# A nanobody against an LPD16 domain-containing protein

The target was an LPD16 domain-containing protein from an uncultured Oscillibacter species.

Target sequence: AEQAAWKIGWNAYLAVECGAGHWDYHLYDEKFNETKSGELEVVGCSINEVRDMVLFENKLERRSMTPTDHGMLMEKAAMREQEAQAEKRESVLGQLSALKSGQKDKPSPAPEKKHREESR

Starting nanobody, numbered sequentially along the chain: QVQLVESGGGLVQAGGSLRLSCAASRSSSIILLMGWYRQAPGKQRELVADILYSGKTNYADSVKGRFTIARDNAKNTAYLQMNSLKPEDTAVYYCNAKDLDDWDEDLWGQGTQVTVSS

The two are predicted to dock like this:
Amino acid sequence: AEQAAWKIGWNAYLAVECGAGHWDYHLYDEKFNETKSGELEVVGCSINEVRDMVLFENKLERRSMTPTDHGMLMEKAAMREQEAQAEKRESVLGQLSALKSGQKDKPSPAPEKKHREESR
Amino acid sequence: QVQLVESGGGLVQAGGSLRLSCAASRSSSIILLMGWYRQAPGKQRELVADILYSGKTNYADSVKGRFTIARDNAKNTAYLQMNSLKPEDTAVYYCNAKDLDDWDEDLWGQGTQVTVSS
Repeated sequence: AEQAAWKIGWNAYLAVECGAGHWDYHLYDEKFNETKSGELEVVGCSINEVRDMVLFENKLERRSMTPTDHGMLMEKAAMREQEAQAEKRESVLGQLSALKSGQKDKPSPAPEKKHREESR
Repeated sequence: QVQLVESGGGLVQAGGSLRLSCAASRSSSIILLMGWYRQAPGKQRELVADILYSGKTNYADSVKGRFTIARDNAKNTAYLQMNSLKPEDTAVYYCNAKDLDDWDEDLWGQGTQVTVSS
């Protein structure tokens, strides 16, 4: 299947793949986080023309573009996606731990003399 | 050099319809974006509708549901179907396009008058 990728300036990457009756594209930041993806249903266009349509629609400059390896880009993006999922799981576990600590016991500063803390 | 050839304006009663056409002549390249702006006396030119080569459309809020933009990529031609016209739609309508070969430079038609009478 026809596919290609490009580095766009210093801070973005574009991947394009030919699908069945459409073109798929993915944009990434310089750390390979996916920032956008989509499809274009166009016929009779070369992959470079599709690239230019994606650049135009996303306000990216054509002049700062250089080719890069599609397979390596997709591999880096997949690795970054796995890291992001692990980070999300750690954050959820951290939130649960903080919640359990807050429920158990909260170190008091010196006891306040508030009247209302009092039911027996 | 790409030139925009416009047609379809005129005078119509409120509630009526008009269809504008804009063809990109002498173009051998893809026209990424085609659309219309309009300008009424004493007002700034405003976007009415545009359409990407992929078929994605964009409309000003004031015309949504009443106007439909379409394009024929084989003919490099866009069409604006204007229904339920109101006197507020009275303006000169200008075709606008962006050519893939040089999309930093807008292409403009000479404009066509649309007048909607009460």

None of these binders was made or tested, and every structure and binding effect is a computed prediction.

## The patch around target Met53

Mutated to Tyr53→Pro and Leu100→Ser, the binder was predicted to underperform the starting design. Tyr53, in CDR2, had rested against target Val42, Cys45 and Met53, whereas proline reached only Met53 and Glu57. In CDR3, serine kept the backbone hydrogen bond to target Arg62 but gave up leucine's packing against Glu49 and Asp52. Binder Ser54 gained a backbone hydrogen bond to target Glu57, apparently too little to offset two smaller side chains.

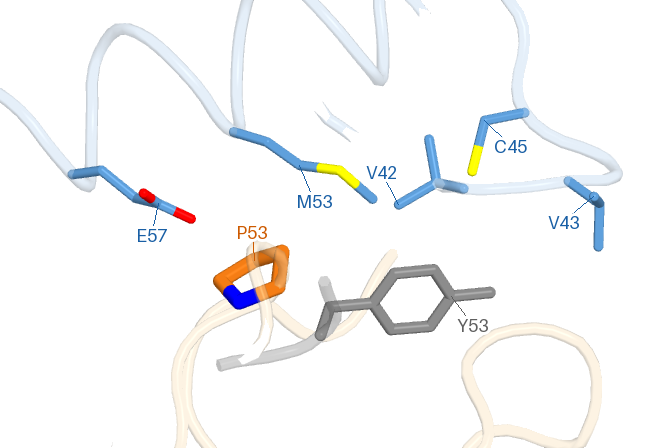
Tyr53→Pro near target Val42, Cys45, Met53 and Glu57, with the old side chain gray, the new one orange and target residues blue. Throughout, dashed lines are the polar contacts of just the one model drawn; the text counts only contacts that most of the models share.

The Ile30→Asp, Tyr53→His variant was predicted to bind far less tightly than the starting design. It had no reliable docked position. Ile30, in CDR1, had lain against target Glu49 and Met53, so aspartate may have put a negative charge beside another, although histidine's share of the loss was unknown.

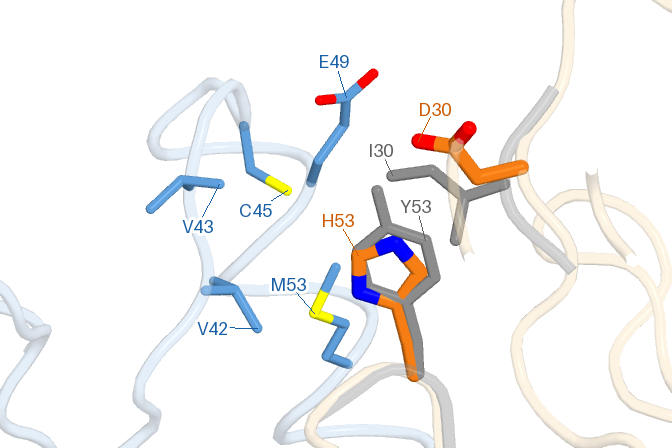
Ile30→Asp and Tyr53→His, overlaid on the earlier pose, near target Val42, Cys45, Glu49 and Met53.

## Target Arg62 and the neighboring helix

With Asp104→Phe in CDR3, binding was expected to be poorer. Aspartate had made no consistent contact, and phenylalanine added packing against target Arg62. However, binder Trp103 lost its contact with target Leu55, suggesting that the new ring disturbed its neighbor.

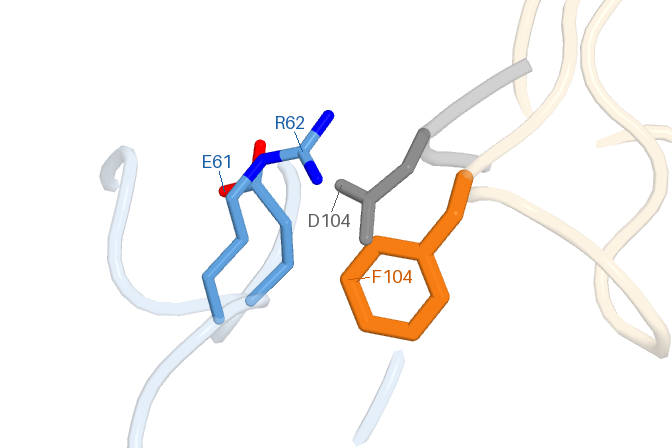
Asp104→Phe near target Glu61 and Arg62.

Leu32→Arg, in CDR1, fell far below the starting design in predicted binding. Leucine had sat against Met53 and Phe56 on the target's helix, and the variant could not be placed with confidence. This nonpolar surface probably offered little to compensate for burying a charge.

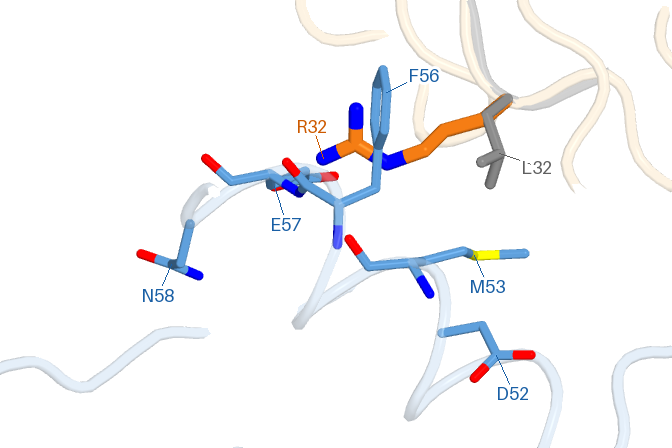
Leu32→Arg, overlaid on the earlier pose, near target Asp52, Met53 and Phe56.

The Leu100→Arg variant was predicted to bind more tightly than the starting design. Arginine preserved the packing against target Glu49 and Asp52 and the backbone hydrogen bond to Arg62, while adding a salt bridge to Asp52. Its long stem could stand in for leucine, and the charge pairing apparently outweighed the nearness of target Arg51 and Arg62. This became the best design so far, and Arg100 was carried forward.

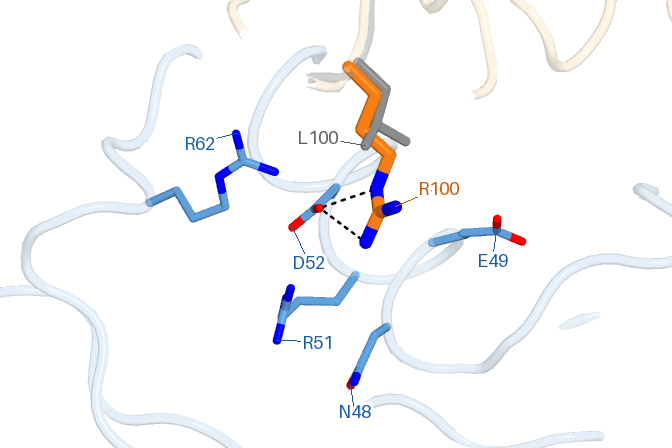
Leu100→Arg among target Glu49, Arg51, Asp52 and Arg62.

## CDR2 and the surface around target Phe56

With Tyr53→Phe and Asn58→Ala in CDR2, binding was expected to be much poorer than for the best design so far. No dependable pose emerged. Phenylalanine retained the ring that had met target Val42, Cys45 and Met53, and Asn58 had only grazed target Arg120, so the contacts did not explain the loss.

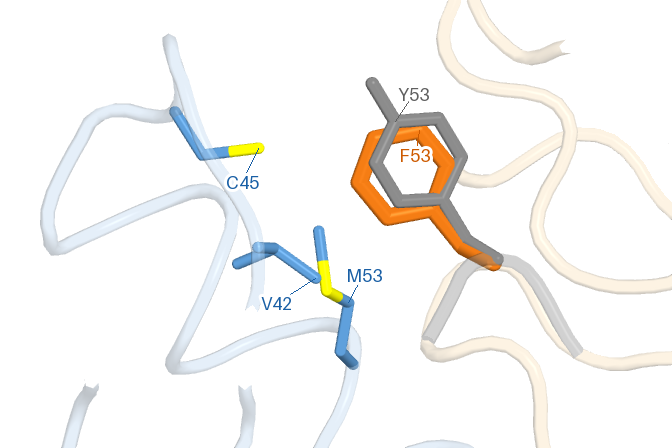
Tyr53→Phe, overlaid on the earlier pose, near target Val42, Cys45 and Met53.

Leu52→Trp, also in CDR2, was predicted to underperform the best design so far by a wide margin. Leucine had packed against target Phe56 and Glu57, but the binder now docked differently, with tryptophan against Gly71, Met72 and Glu75. The large ring may not have fitted the original site.

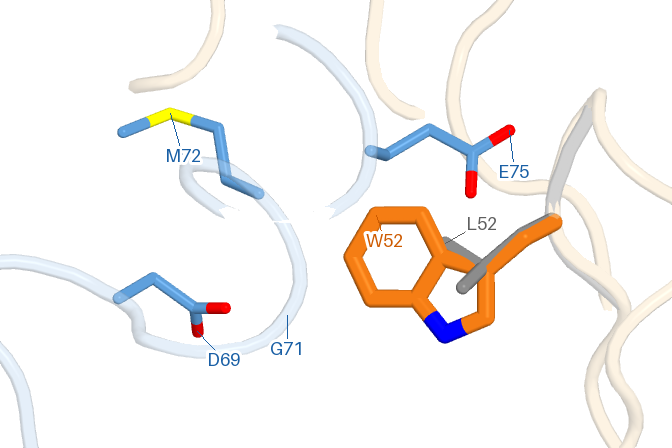
Leu52→Trp near target Gly71, Met72 and Glu75, with the earlier binder overlaid on the new pose.

The complex with the Leu32→Pro, Arg100→Tyr variant was modelled as far weaker than that of the best design so far. Proline still touched target Phe56 but lost Met53. Tyrosine kept the backbone bond to target Arg62 and packed against Asp52, but exchanged the salt bridge for a hydrogen bond and lost Glu49. Either mutation could have been costly.

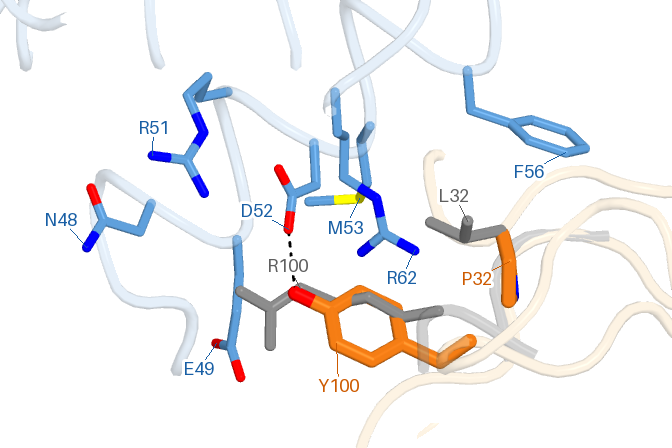
Leu32→Pro and Arg100→Tyr near target Glu49, Asp52, Met53, Phe56 and Arg62.

With Leu32→Val and Leu52→Gly, the predictions pointed to much poorer binding. The binder found no convincing position. Both leucines had contacted target Phe56, so shortening one and removing the other side chain probably left that ring poorly covered.

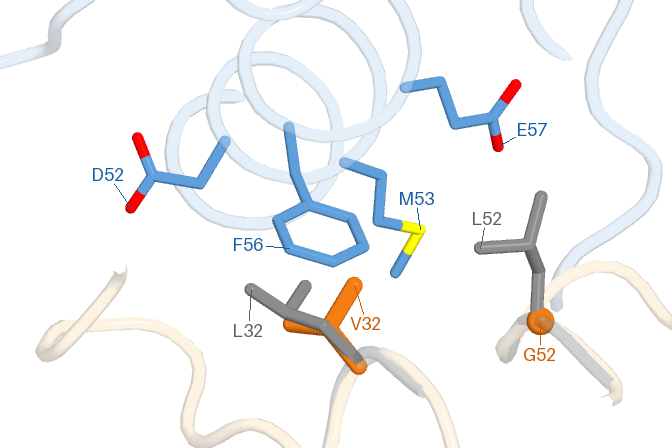
Leu32→Val and Leu52→Gly, overlaid on the earlier pose, near target Met53, Phe56 and Glu57.

Leu52→Lys with Tyr53→Trp roughly matched the best design so far in predicted binding. Lysine packed against target Glu57, without a salt bridge, and lost Phe56. Tryptophan kept target Met53 but lost Val42 and Cys45. The reduced contacts did not account for the even result, and neither mutation was carried forward.

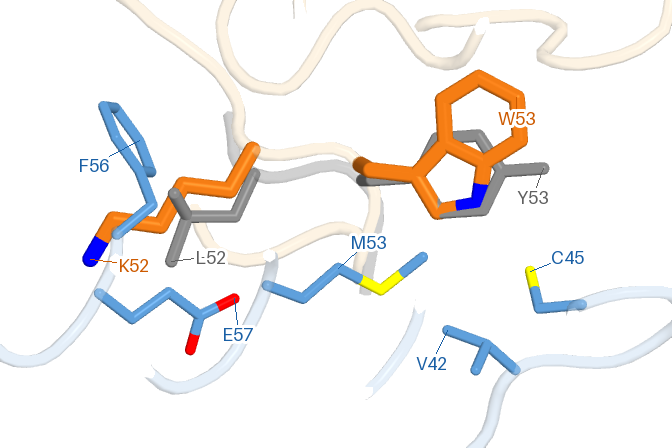
Leu52→Lys and Tyr53→Trp near target Val42, Cys45, Met53, Phe56 and Glu57.

## The flanks of CDR2 and the CDR1 contacts

The Asp50→Tyr variant was predicted to bind far less tightly than the best design so far. Its placement was uncertain, although Asp50, in CDR2, had merely brushed target Arg120. That contact explained little; the bulky ring may instead have crowded the binder's own loops.

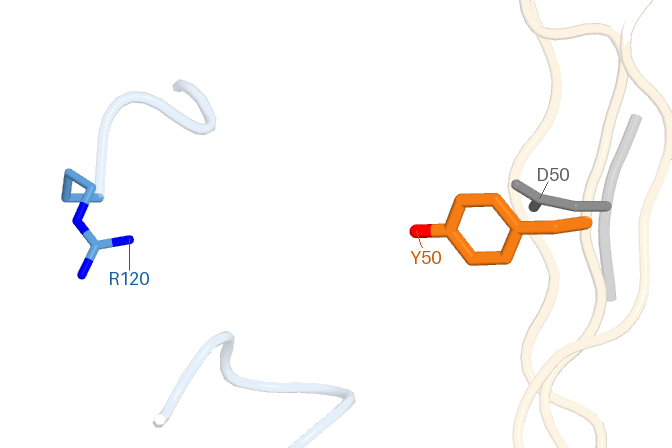
Asp50→Tyr near target Arg120.

With Ile30→Thr and Tyr53→Asp, binding was expected to be much poorer. No trustworthy complex was modelled. Both original side chains had leaned on target Met53, and smaller, more polar replacements plausibly suited methionine badly, though their effects could not be separated.

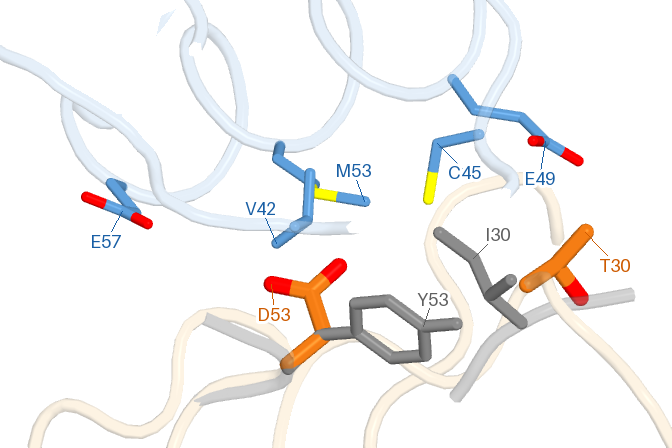
Ile30→Thr and Tyr53→Asp, overlaid on the earlier pose, near target Val42, Cys45, Glu49 and Met53.

Asn58→Gly was predicted to trail the best design so far by a long way. Docking became unreliable despite asparagine's marginal contact with target Arg120. Asn58 may have supported the shape of CDR2, which would also mean that the earlier Tyr53→Phe, Asn58→Ala result could not be blamed on phenylalanine alone.

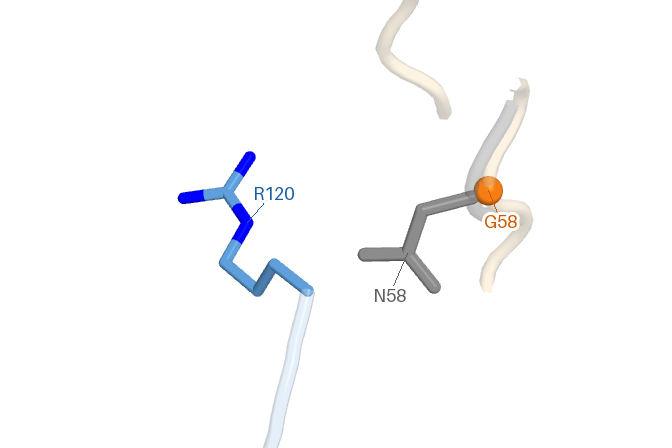
Asn58→Gly, overlaid on the earlier pose, near target Arg120.

The Ile30→Thr, Asp50→Asn variant was modelled as binding far less tightly than the best design so far. It had no well-defined pose. Threonine offered less nonpolar surface for target Glu49 and Met53, while asparagine removed a charge near target Arg120. Neither mutation was tried alone.

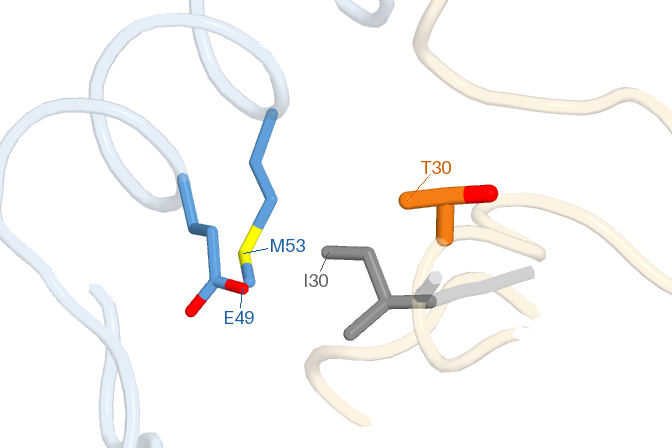
Ile30→Thr, overlaid on the earlier pose, near target Glu49 and Met53.

With Leu32→His and Leu33→Met, much poorer binding was predicted. The binder could not be positioned reliably. Both CDR1 leucines had met target Phe56, and Leu32 also Met53. Histidine's polarity was a plausible cause, but methionine was never assessed separately.

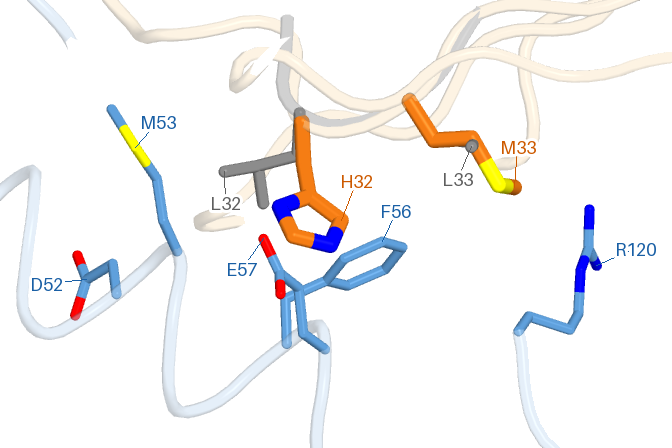
Leu32→His and Leu33→Met, overlaid on the earlier pose, near target Met53 and Phe56.

## CDR3 and the charged end of the site

Arg100→Glu with Trp103→Tyr was predicted to underperform the best design so far severely. No credible pose remained. Glutamate would have faced acidic target Glu49 and Asp52, and tyrosine offered a smaller ring where tryptophan had spanned target Asp52, Leu55, Phe56 and Arg62. Both may have contributed.

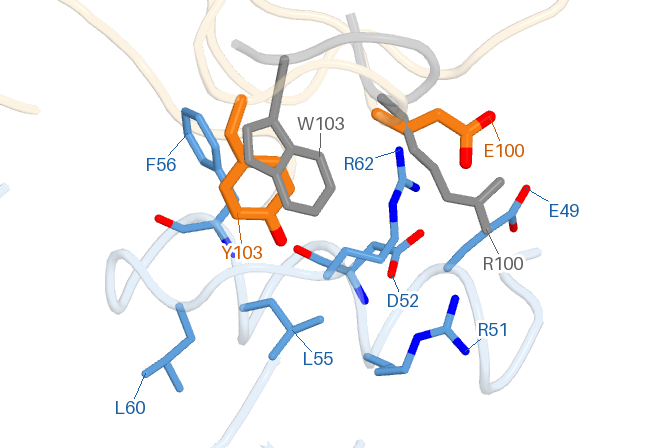
Arg100→Glu and Trp103→Tyr, overlaid on the earlier pose, near target Glu49, Asp52, Leu55, Phe56 and Arg62.

The Arg100→Thr variant was predicted to bind less tightly than the best design so far. Like serine earlier, threonine kept only the backbone hydrogen bond to target Arg62. The salt bridge to target Asp52 and the packing against Glu49 and Asp52 disappeared, suggesting that reach and charge both mattered here.

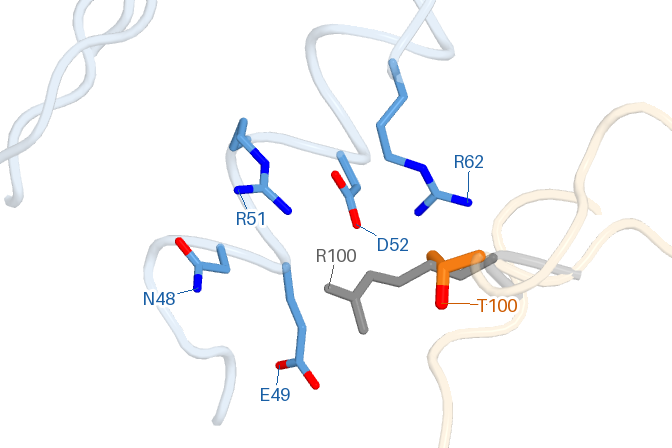
Arg100→Thr near target Glu49, Asp52 and Arg62.

With Asp104→Gly, binding was expected to be much poorer. In the Arg100 design, Asp104 had formed a salt bridge with target Arg63, a contact absent at the start. Glycine removed that charge and may have loosened CDR3, and the pose became uncertain.

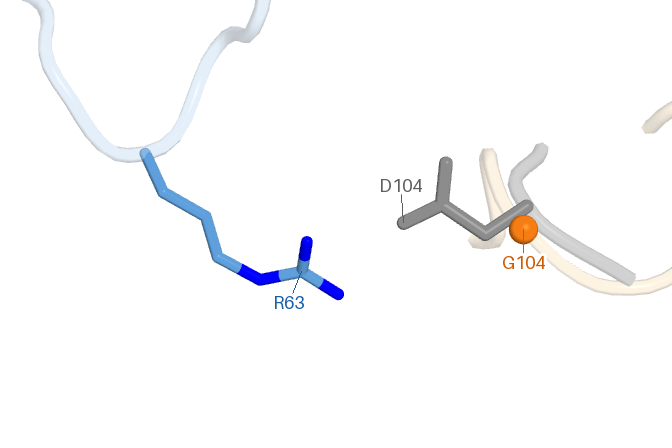
Asp104→Gly, overlaid on the earlier pose, near target Arg63.

## CDR1 and CDR2 beside target Met53

Ile30→Leu with Ser54→Thr was predicted to outperform the best design so far. Leucine packed against target Glu49 and Met53 just as isoleucine had. Threonine, in CDR2, only skimmed target Leu40 and Val42, as serine had, and brushed Met53 in place of Glu57. A subtly better fit was possible, but the contacts neither explained the gain nor showed which mutation supplied it. Both were kept.

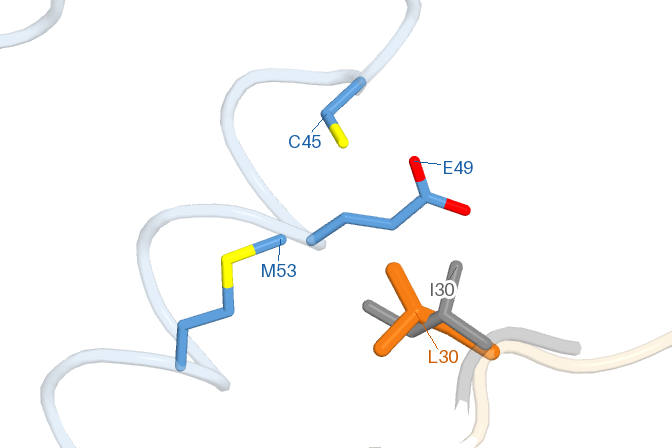
Ile30→Leu near target Cys45, Glu49 and Met53.

## What the target wants from a binder

The best design overall combined Ile30→Leu, Ser54→Thr and Leu100→Arg. It was predicted to bind far better than the starting nanobody, with a confidently modelled interface.

Final sequence: QVQLVESGGGLVQAGGSLRLSCAASRSSSLILLMGWYRQAPGKQRELVADILYTGKTNYADSVKGRFTIARDNAKNTAYLQMNSLKPEDTAVYYCNAKDRDDWDEDLWGQGTQVTVSS

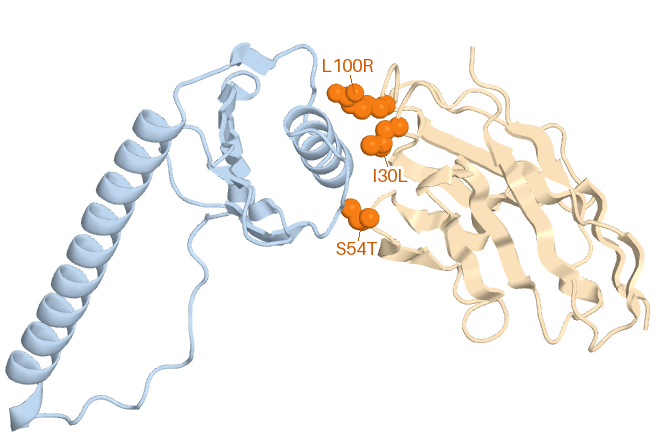
The whole final complex, with the target pale blue, the binder pale orange and the side chains that differ from the start as orange spheres.

The predictions favored nonpolar cover for target Met53 and Phe56. That meant leucine or isoleucine at binder position 30, leucines at 32, 33 and 52, and tyrosine at 53, although Lys52 and Trp53 were tolerated together. Binder Trp103 and Lys98 also packed against Phe56, and Lys56 paired with target Glu57, but none of these three was mutated alone.

In CDR3, they favored a long, positive side chain at 100 to pair with target Asp52, and aspartate at 104 to pair with Arg63. The backbones of binder residues 100 and 101 hydrogen-bonded to target Arg62.

They disfavored arginine at binder position 32, tryptophan at 52 and short side chains at 100. Polar residues at 30 also fared badly, though always alongside another mutation. Binder Asp50 and Asn58 hardly met the target, yet every variant that replaced either was predicted to bind far more weakly, so both appeared worth keeping.